Side-chain changes in a nanobody designed against Tetrahymena thioredoxin

The target is thioredoxin from Tetrahymena thermophila: MSHPYIEITSTKQFEDILEKNEYVLVDFFASWCGPCKILAEQFEPIKKDHKNLTIVKVNIDEEDLESIVESHNVSSLPHVFLYHKKTVVKQFIGNQKDQLWEMAKLSDAK

The starting nanobody, numbered sequentially along its chain, is: QVQLQESGGGLVQAGGSLRLSCAASGNFEQYTVEGWYRQAPGKEREFVAAIANMAMLAYADSVKGRFTISRDNAKNTVYLQMNSLKPEDTAVYYCASPVDHYWGQGTQVTVSS

In silico complex, binder last:
């Protein structure tokens, strides 16, 4: 209720989430990134409408998460990925609300 | 302690270009985050662009494709190249190190139609 997303703190937590959840939206962000904050405002309404979507936030400034940032080749923020069964099926860069809602709609697939 | 000094502001016609500079002095870390913010009359200060460690970038949607942020580490200077300027880009532009809460004094950019 209070948090529509999980801000991860370790690579193990990230891997466990991908293992346990069919659709995972992964949002790479930083505290200094203005457009990241704007995009993240969409997570509460998205989670209300798409309850099967697990939303994960990765802070690129967290040292323990550096390997995740590098393995996803993140160089511009925000950078968002949609996972289906541990495979990336869609991604985008920037504050692209339409793309974000498209990912949410994909997570409703049968 | 870090001091930030902006330069390069001025008056320019719509469609024109300006390049802002932000020179940092003091105990400046090469890998700190630096960015540009702007404030138009009657509006809140808004994010424009930032550059961080390993050239990690972020741009506001309103400037993406027109503005380019870059860093010259040898000069401890961050640049904002502003192309295809529009009247709505008129504002006071501030250089900042937002993690460390250092702000410059601001430089006026005015874009006339």

All structures and effects on binding described here are computed, and none has been tested by experiment.

The first trial makes the change Ala50→Val in the binder's CDR2, where the alanine rests against the target's Trp32. Predicted affinity falls sharply, and the starting design remains the parent, the best design so far. The variant has no reliable docked structure, which suggests that two extra methyl groups are too much for the space beside the indole ring.

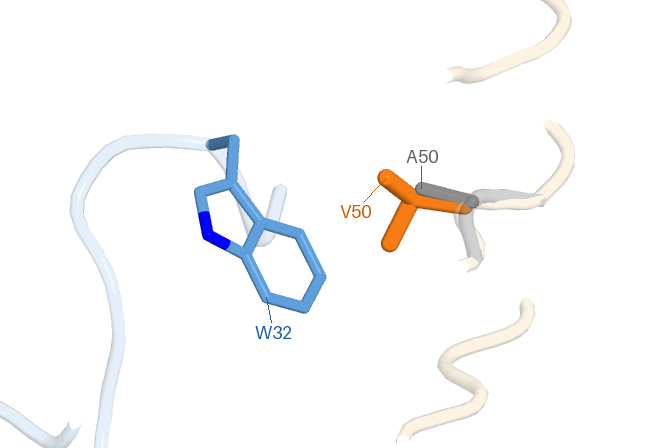
Ala50→Val overlaid on the parent's pose near Trp32, with the old side chain in gray, the new one in orange and target residues in blue. In every panel, a dashed line is a polar contact in that particular model; the text follows the consensus of the predictions, so the two can differ.

The second trial combines Val33→Gly + Met56→Gln + Ala58→Asn. Val33, in CDR1, touches the target's Trp32. In CDR2, Met56 lies against the target's Trp32, Ile60, Val74, Ser75 and Leu77, and Ala58 meets its Cys33. The result is a large fall in predicted affinity, with no dependable pose. Removing one nonpolar side chain and making two others polar probably weakens the hydrophobic contact, although the effects cannot be separated.

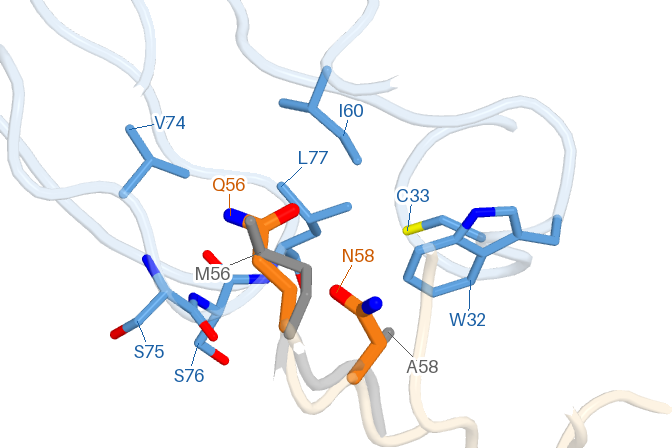
Met56→Gln and Ala58→Asn on the parent's pose, with the target's Trp32, Cys33, Ile60 and Leu77.

The third trial alters the same methionine alone, as Met56→Thr, in the largely nonpolar patch around the target's Ile60, Val74 and Leu77. Predicted affinity falls steeply, and the binder can no longer be placed with confidence. Threonine is shorter and carries a hydroxyl, so it likely fills the patch poorly while bringing a polar group into it.

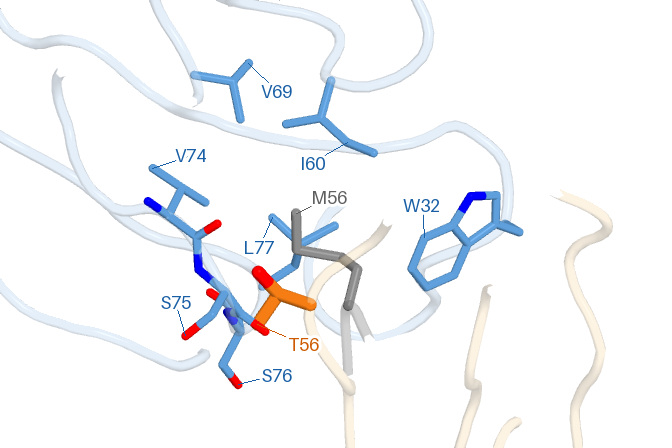
Met56→Thr on the parent's pose, among the target's Trp32, Ile60, Val74 and Leu77.

Next comes Leu57→Thr, at a CDR2 residue whose backbone forms hydrogen bonds with the backbone of the target's Ser75 and Leu77. Predicted affinity rises, and the variant becomes the parent. Thr57 keeps that pairing and adds hydrogen bonding to the target's Ser76, although the bond between the binder's framework Asp61 and the target's Asn95 is lost. A small hydroxyl-bearing side chain appears to suit this polar stretch of loop better than leucine.

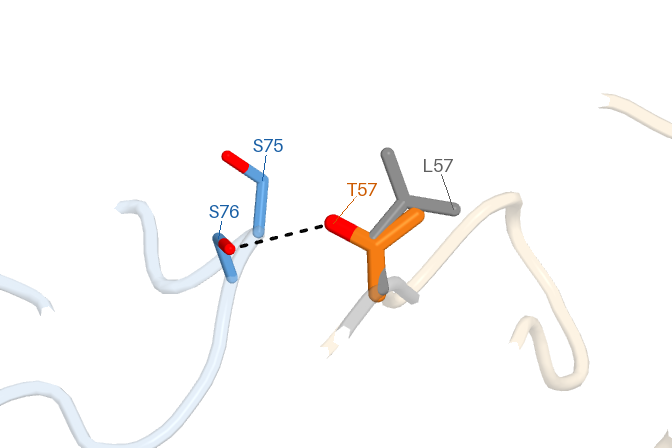
Leu57→Thr beside the target's Ser75 and Ser76.

The fifth trial makes Ala52→Tyr + Ala58→Leu in CDR2. Ala52 contacts the target's Trp32, while Ala58 now touches both its Cys33 and its Leu77. Predicted affinity falls far below the parent's, and no trustworthy complex emerges. Both replacements are much larger than alanine, so crowding at either site is a plausible cause.

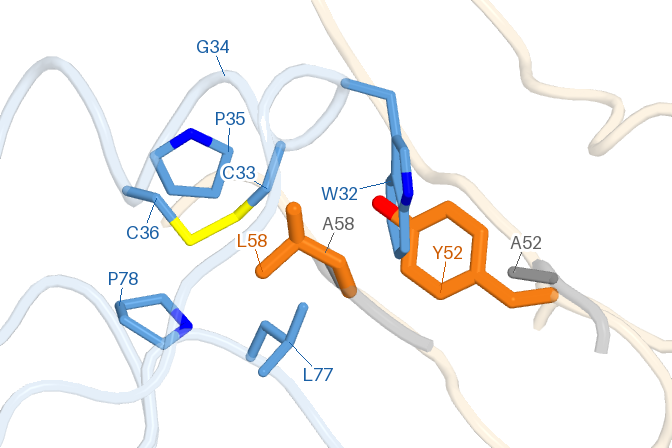
Ala52→Tyr and Ala58→Leu on the parent's pose, near the target's Trp32, Cys33 and Leu77.

The sixth trial joins Met56→Val + Ala58→Met + Tyr59→Phe. Met56 occupies the target's nonpolar patch, Ala58 sits by its Cys33 and Leu77, and Tyr59, also in CDR2, only grazes its Pro35, Ser76 and Leu77. A large fall in predicted affinity follows, and the docking is uncertain. All the new residues are hydrophobic, so the likelier problem is fit: valine may be too short at 56, or methionine too long at 58.

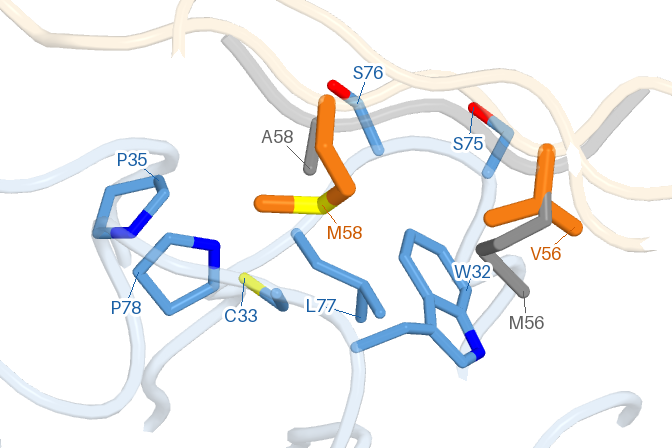
Met56→Val and Ala58→Met on the parent's pose, with the target's Trp32, Cys33, Ser75 and Leu77.

The seventh trial, Ala58→Gly, removes the methyl group that meets the target's Cys33 and Leu77. Predicted affinity falls heavily, leaving no credible pose. This single change shows that the alanine matters in the model. Its methyl probably fills a small space, and glycine may also loosen the backbone next to the hydrogen bonds of the binder's Thr57.

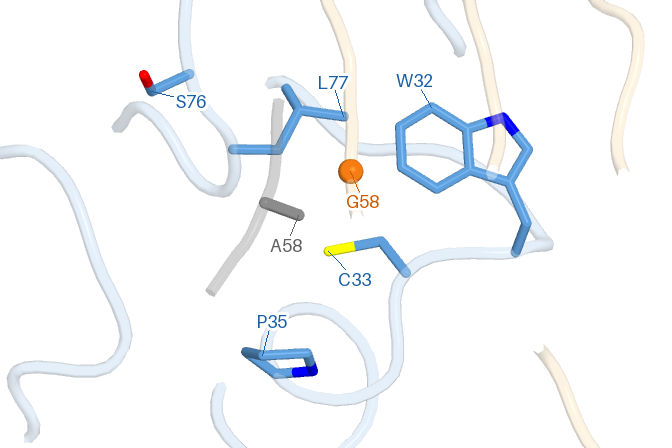
Ala58→Gly near the target's Trp32, Cys33 and Leu77.

The eighth trial makes Thr57→Ser + Ala58→Thr + Val99→Glu. Thr57 bonds to the target's Ser75, Ser76 and Leu77, Ala58 touches its Cys33 and Leu77, and Val99, in CDR3, has no consistent contact. Here predicted affinity falls by a wide margin, and the binder finds no well-defined position. A branched, polar residue in the small space at 58 could explain this, but the other changes may contribute.

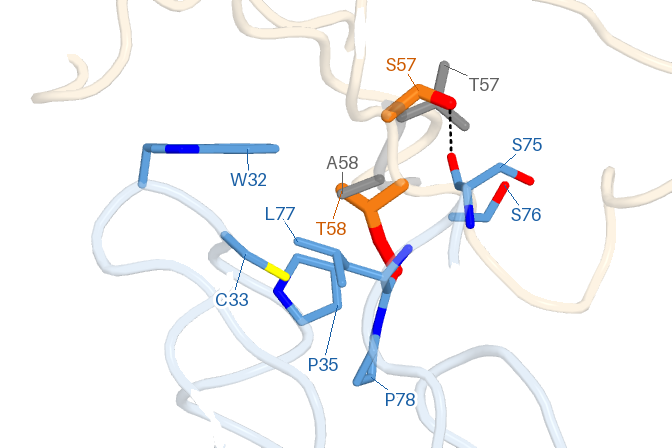
Thr57→Ser and Ala58→Thr, with the target's Cys33, Ser75, Ser76 and Leu77.

The ninth trial is Tyr31→Ile, at a CDR1 position with no lasting contact with the target. Predicted affinity rises, and the change is carried forward. Ile31 makes no steady contact either, but the binder's Val99 now settles against the target's Trp32. The effect may be indirect, through the arrangement of the loops, and the contacts at 31 do not explain it.

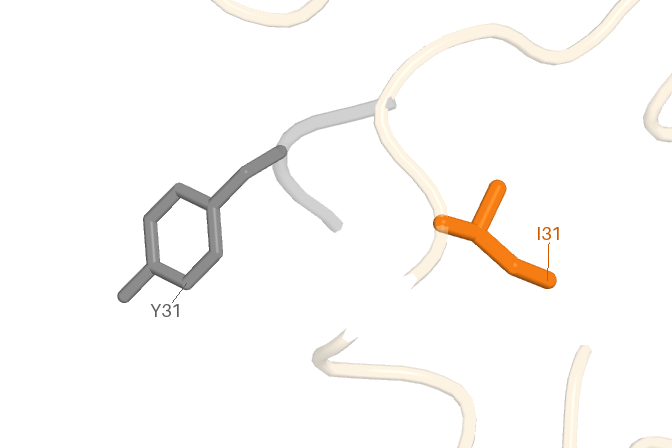
Tyr31→Ile, with the parent overlaid on the new pose and no target residue near enough to draw.

The tenth trial, Val99→Phe, alters the CDR3 residue now touching the target's Trp32. Predicted affinity falls, and the valine stays. Phe99 reaches the target's Ser31 as well as Trp32, so the contacts offer no clear reason for the loss. The rigid ring may simply fit this site less comfortably than an aliphatic side chain.

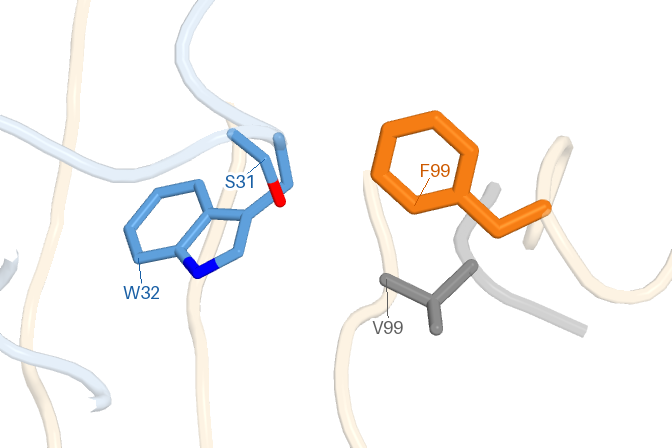
Val99→Phe beside the target's Ser31 and Trp32.

The eleventh trial pairs Met56→Ile + Tyr59→Val. Met56 still spans the target's Trp32, Ile60, Val74, Ser75 and Leu77, and Tyr59 brushes its Pro35, Ser76 and Leu77. The pair brings a rise in predicted affinity and gives the new parent. Ile56 keeps the target's Ile60, Ser75 and Leu77, while Val59 only skims its Pro35. Elsewhere the binder's Met54 gains the target's Glu66, its Ala58 trades Leu77 for Trp32, and its Thr57 loses the bonding to Ser76. CDR2 seems to settle slightly differently, and neither change can be credited alone.

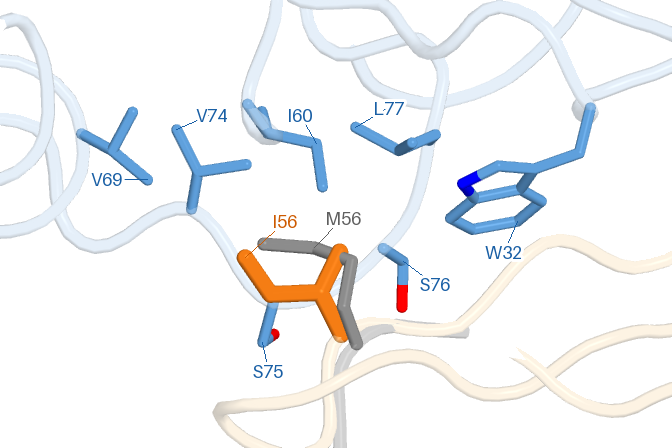
Met56→Ile among the target's Ile60, Val74, Ser75 and Leu77.

The twelfth trial makes Ala52→Asp + Met54→Phe in CDR2. Ala52 lies against the target's Trp32, and Met54 against its helical residues Glu66 and Val69. Predicted affinity falls markedly, with no convincing bound structure. Aspartate may be costly to bury beside the indole, and phenylalanine may suit the acidic helix surface less well than a flexible chain.

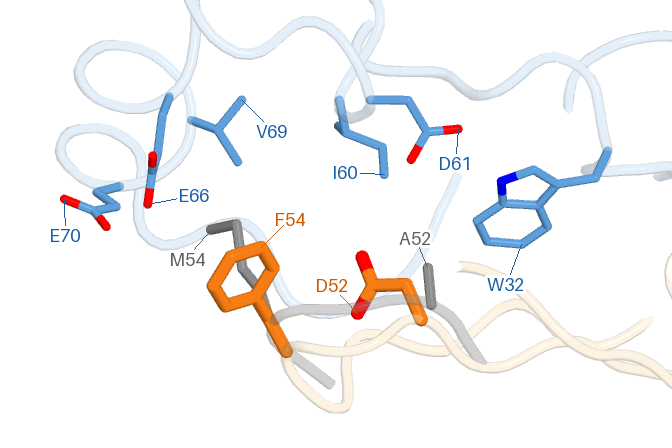
Ala52→Asp and Met54→Phe on the parent's pose, near the target's Trp32, Glu66 and Val69.

The thirteenth trial combines Ala55→Leu + Val99→Leu. Ala55, in CDR2, makes only glancing contact with the target's Ser75, as Val99 does in this parent with its Ser31 and Trp32. Predicted affinity rises, and both changes are kept. Leu55 remains peripheral, but Leu99 packs against the target's Trp32 and Asp61. The binder's Pro98, Ile56 and Met54 also gain the target's Trp32, Val74 and Glu70, respectively. Leucine at 99 may offer more reach than valine without the rigidity of phenylalanine, though its effect is not isolated.

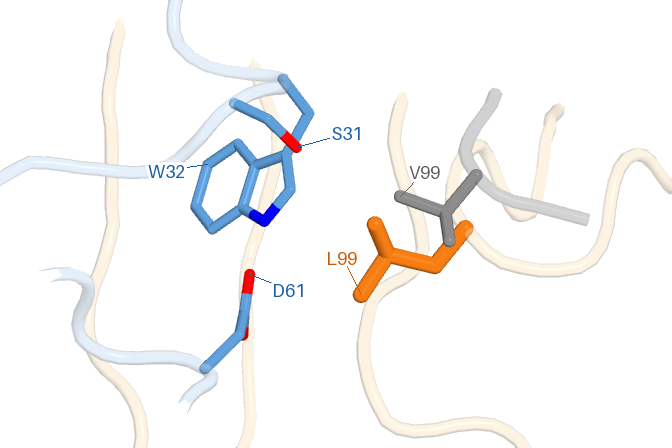
Val99→Leu with the target's Ser31, Trp32 and Asp61.

The fourteenth trial makes Ile56→Asp + Ala58→Asp + Leu99→Ser. Ile56 contacts the target's Ile60, Val74, Ser75 and Leu77, Ala58 its Cys33, and Leu99 its Trp32 and Asp61. There is a steep fall in predicted affinity, and the pose becomes unreliable. The likely cause is that two carboxylates are placed against mostly nonpolar surface while the tryptophan loses some of its cover.

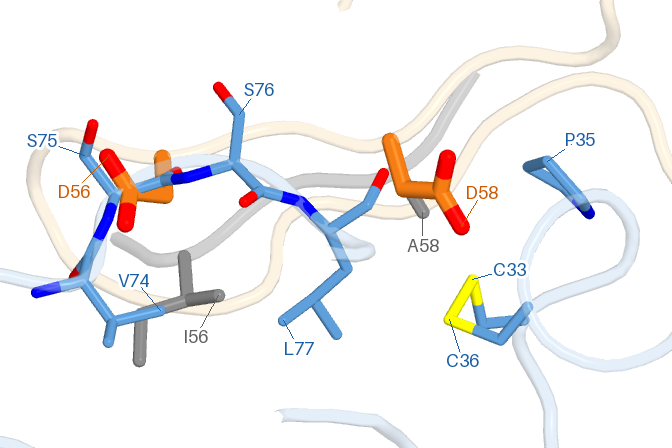
Ile56→Asp and Ala58→Asp on the parent's pose, near the target's Cys33, Val74, Ser75 and Leu77.

The fifteenth trial, Ile56→Leu, exchanges the residue lying on the target's Ile60, Val74, Ser75 and Leu77 for its isomer. Predicted affinity falls sharply, and no confident placement is found. Size and hydrophobicity are essentially unchanged, which points to shape. The patch accepts isoleucine and, in earlier parents, unbranched methionine, but perhaps not the forked end of leucine.

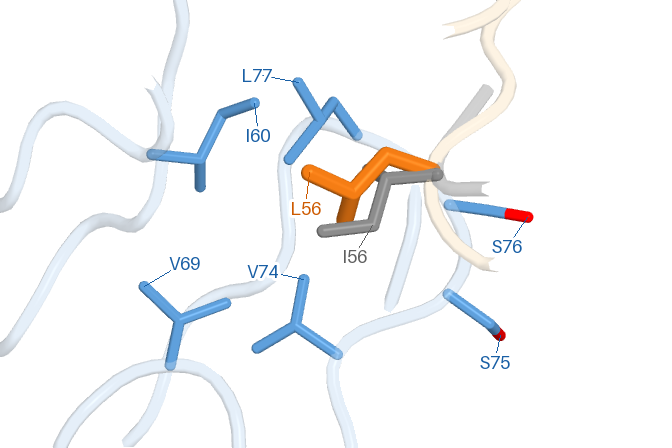
Ile56→Leu on the parent's pose, among the target's Ile60, Val74, Ser75 and Leu77.

The sixteenth trial makes Ala52→Ser + Met54→Arg + Leu55→Phe. Ala52 touches the target's Trp32, Met54 lies along its Glu66, Val69 and Glu70, and Leu55 just reaches its Ser75. Predicted affinity rises, and the changes are retained. Arg54 packs against the target's Glu66 and forms a salt bridge with it, while Ser52 and Phe55 touch the target only lightly. The binder's Thr57 regains a hydrogen bond to the target's Ser76, though Ile56 loses Val74 and Leu99 loses the target's Asp61. The charge pair is the most evident explanation, but it is not tested alone.

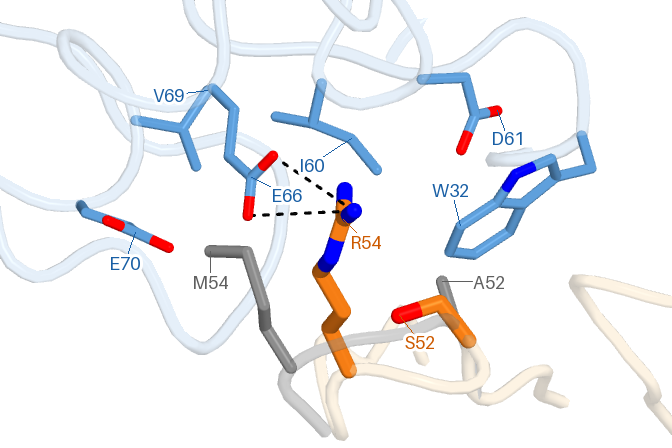
Ala52→Ser and Met54→Arg, with the target's Trp32, Glu66, Val69 and Glu70.

This last variant is the best overall, with a confidently modeled interface and a predicted affinity far above that of the start. It carries Tyr31→Ile + Ala52→Ser + Met54→Arg + Ala55→Phe + Met56→Ile + Leu57→Thr + Tyr59→Val + Val99→Leu.

Its sequence is: QVQLQESGGGLVQAGGSLRLSCAASGNFEQITVEGWYRQAPGKEREFVAAISNRFITAVADSVKGRFTISRDNAKNTVYLQMNSLKPEDTAVYYCASPLDHYWGQGTQVTVSS

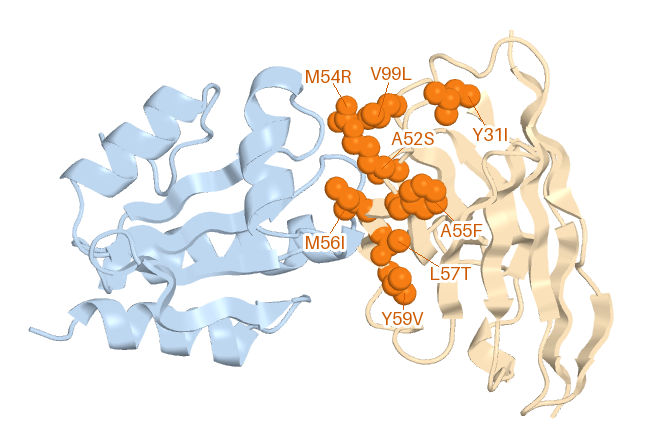
The final complex, with the target in pale blue, the binder in pale orange and the side chains that differ from the start as orange spheres.

The predictions favor a binder that surrounds the target's Trp32 with closely fitted nonpolar residues, here Val33, Ala50, Ala58, Pro98 and Leu99. Alanine is preferred at 50 and 58, since valine at the first and glycine at the second each cause a large predicted loss, and every variant with a larger residue at 58 also fares badly. Position 52 appears to need a small, uncharged side chain. The target's Ile60 and Leu77 call for a hydrophobic residue of the right shape at 56, isoleucine or methionine. Beside it, the backbone at 57 pairs with the target's Ser75 and Leu77, and threonine adds a bond to Ser76. Arginine at 54 complements the target's Glu66. In the framework, never varied here, Phe47 covers the target's Gly34 and Pro35, and the binder's Asp61 again bonds to the target's Asn95 in the final model. The predictions argue against added bulk at 50 and phenylalanine at 99, against leucine or polar residues at 56, and, less directly, against acidic side chains at 52 and 58.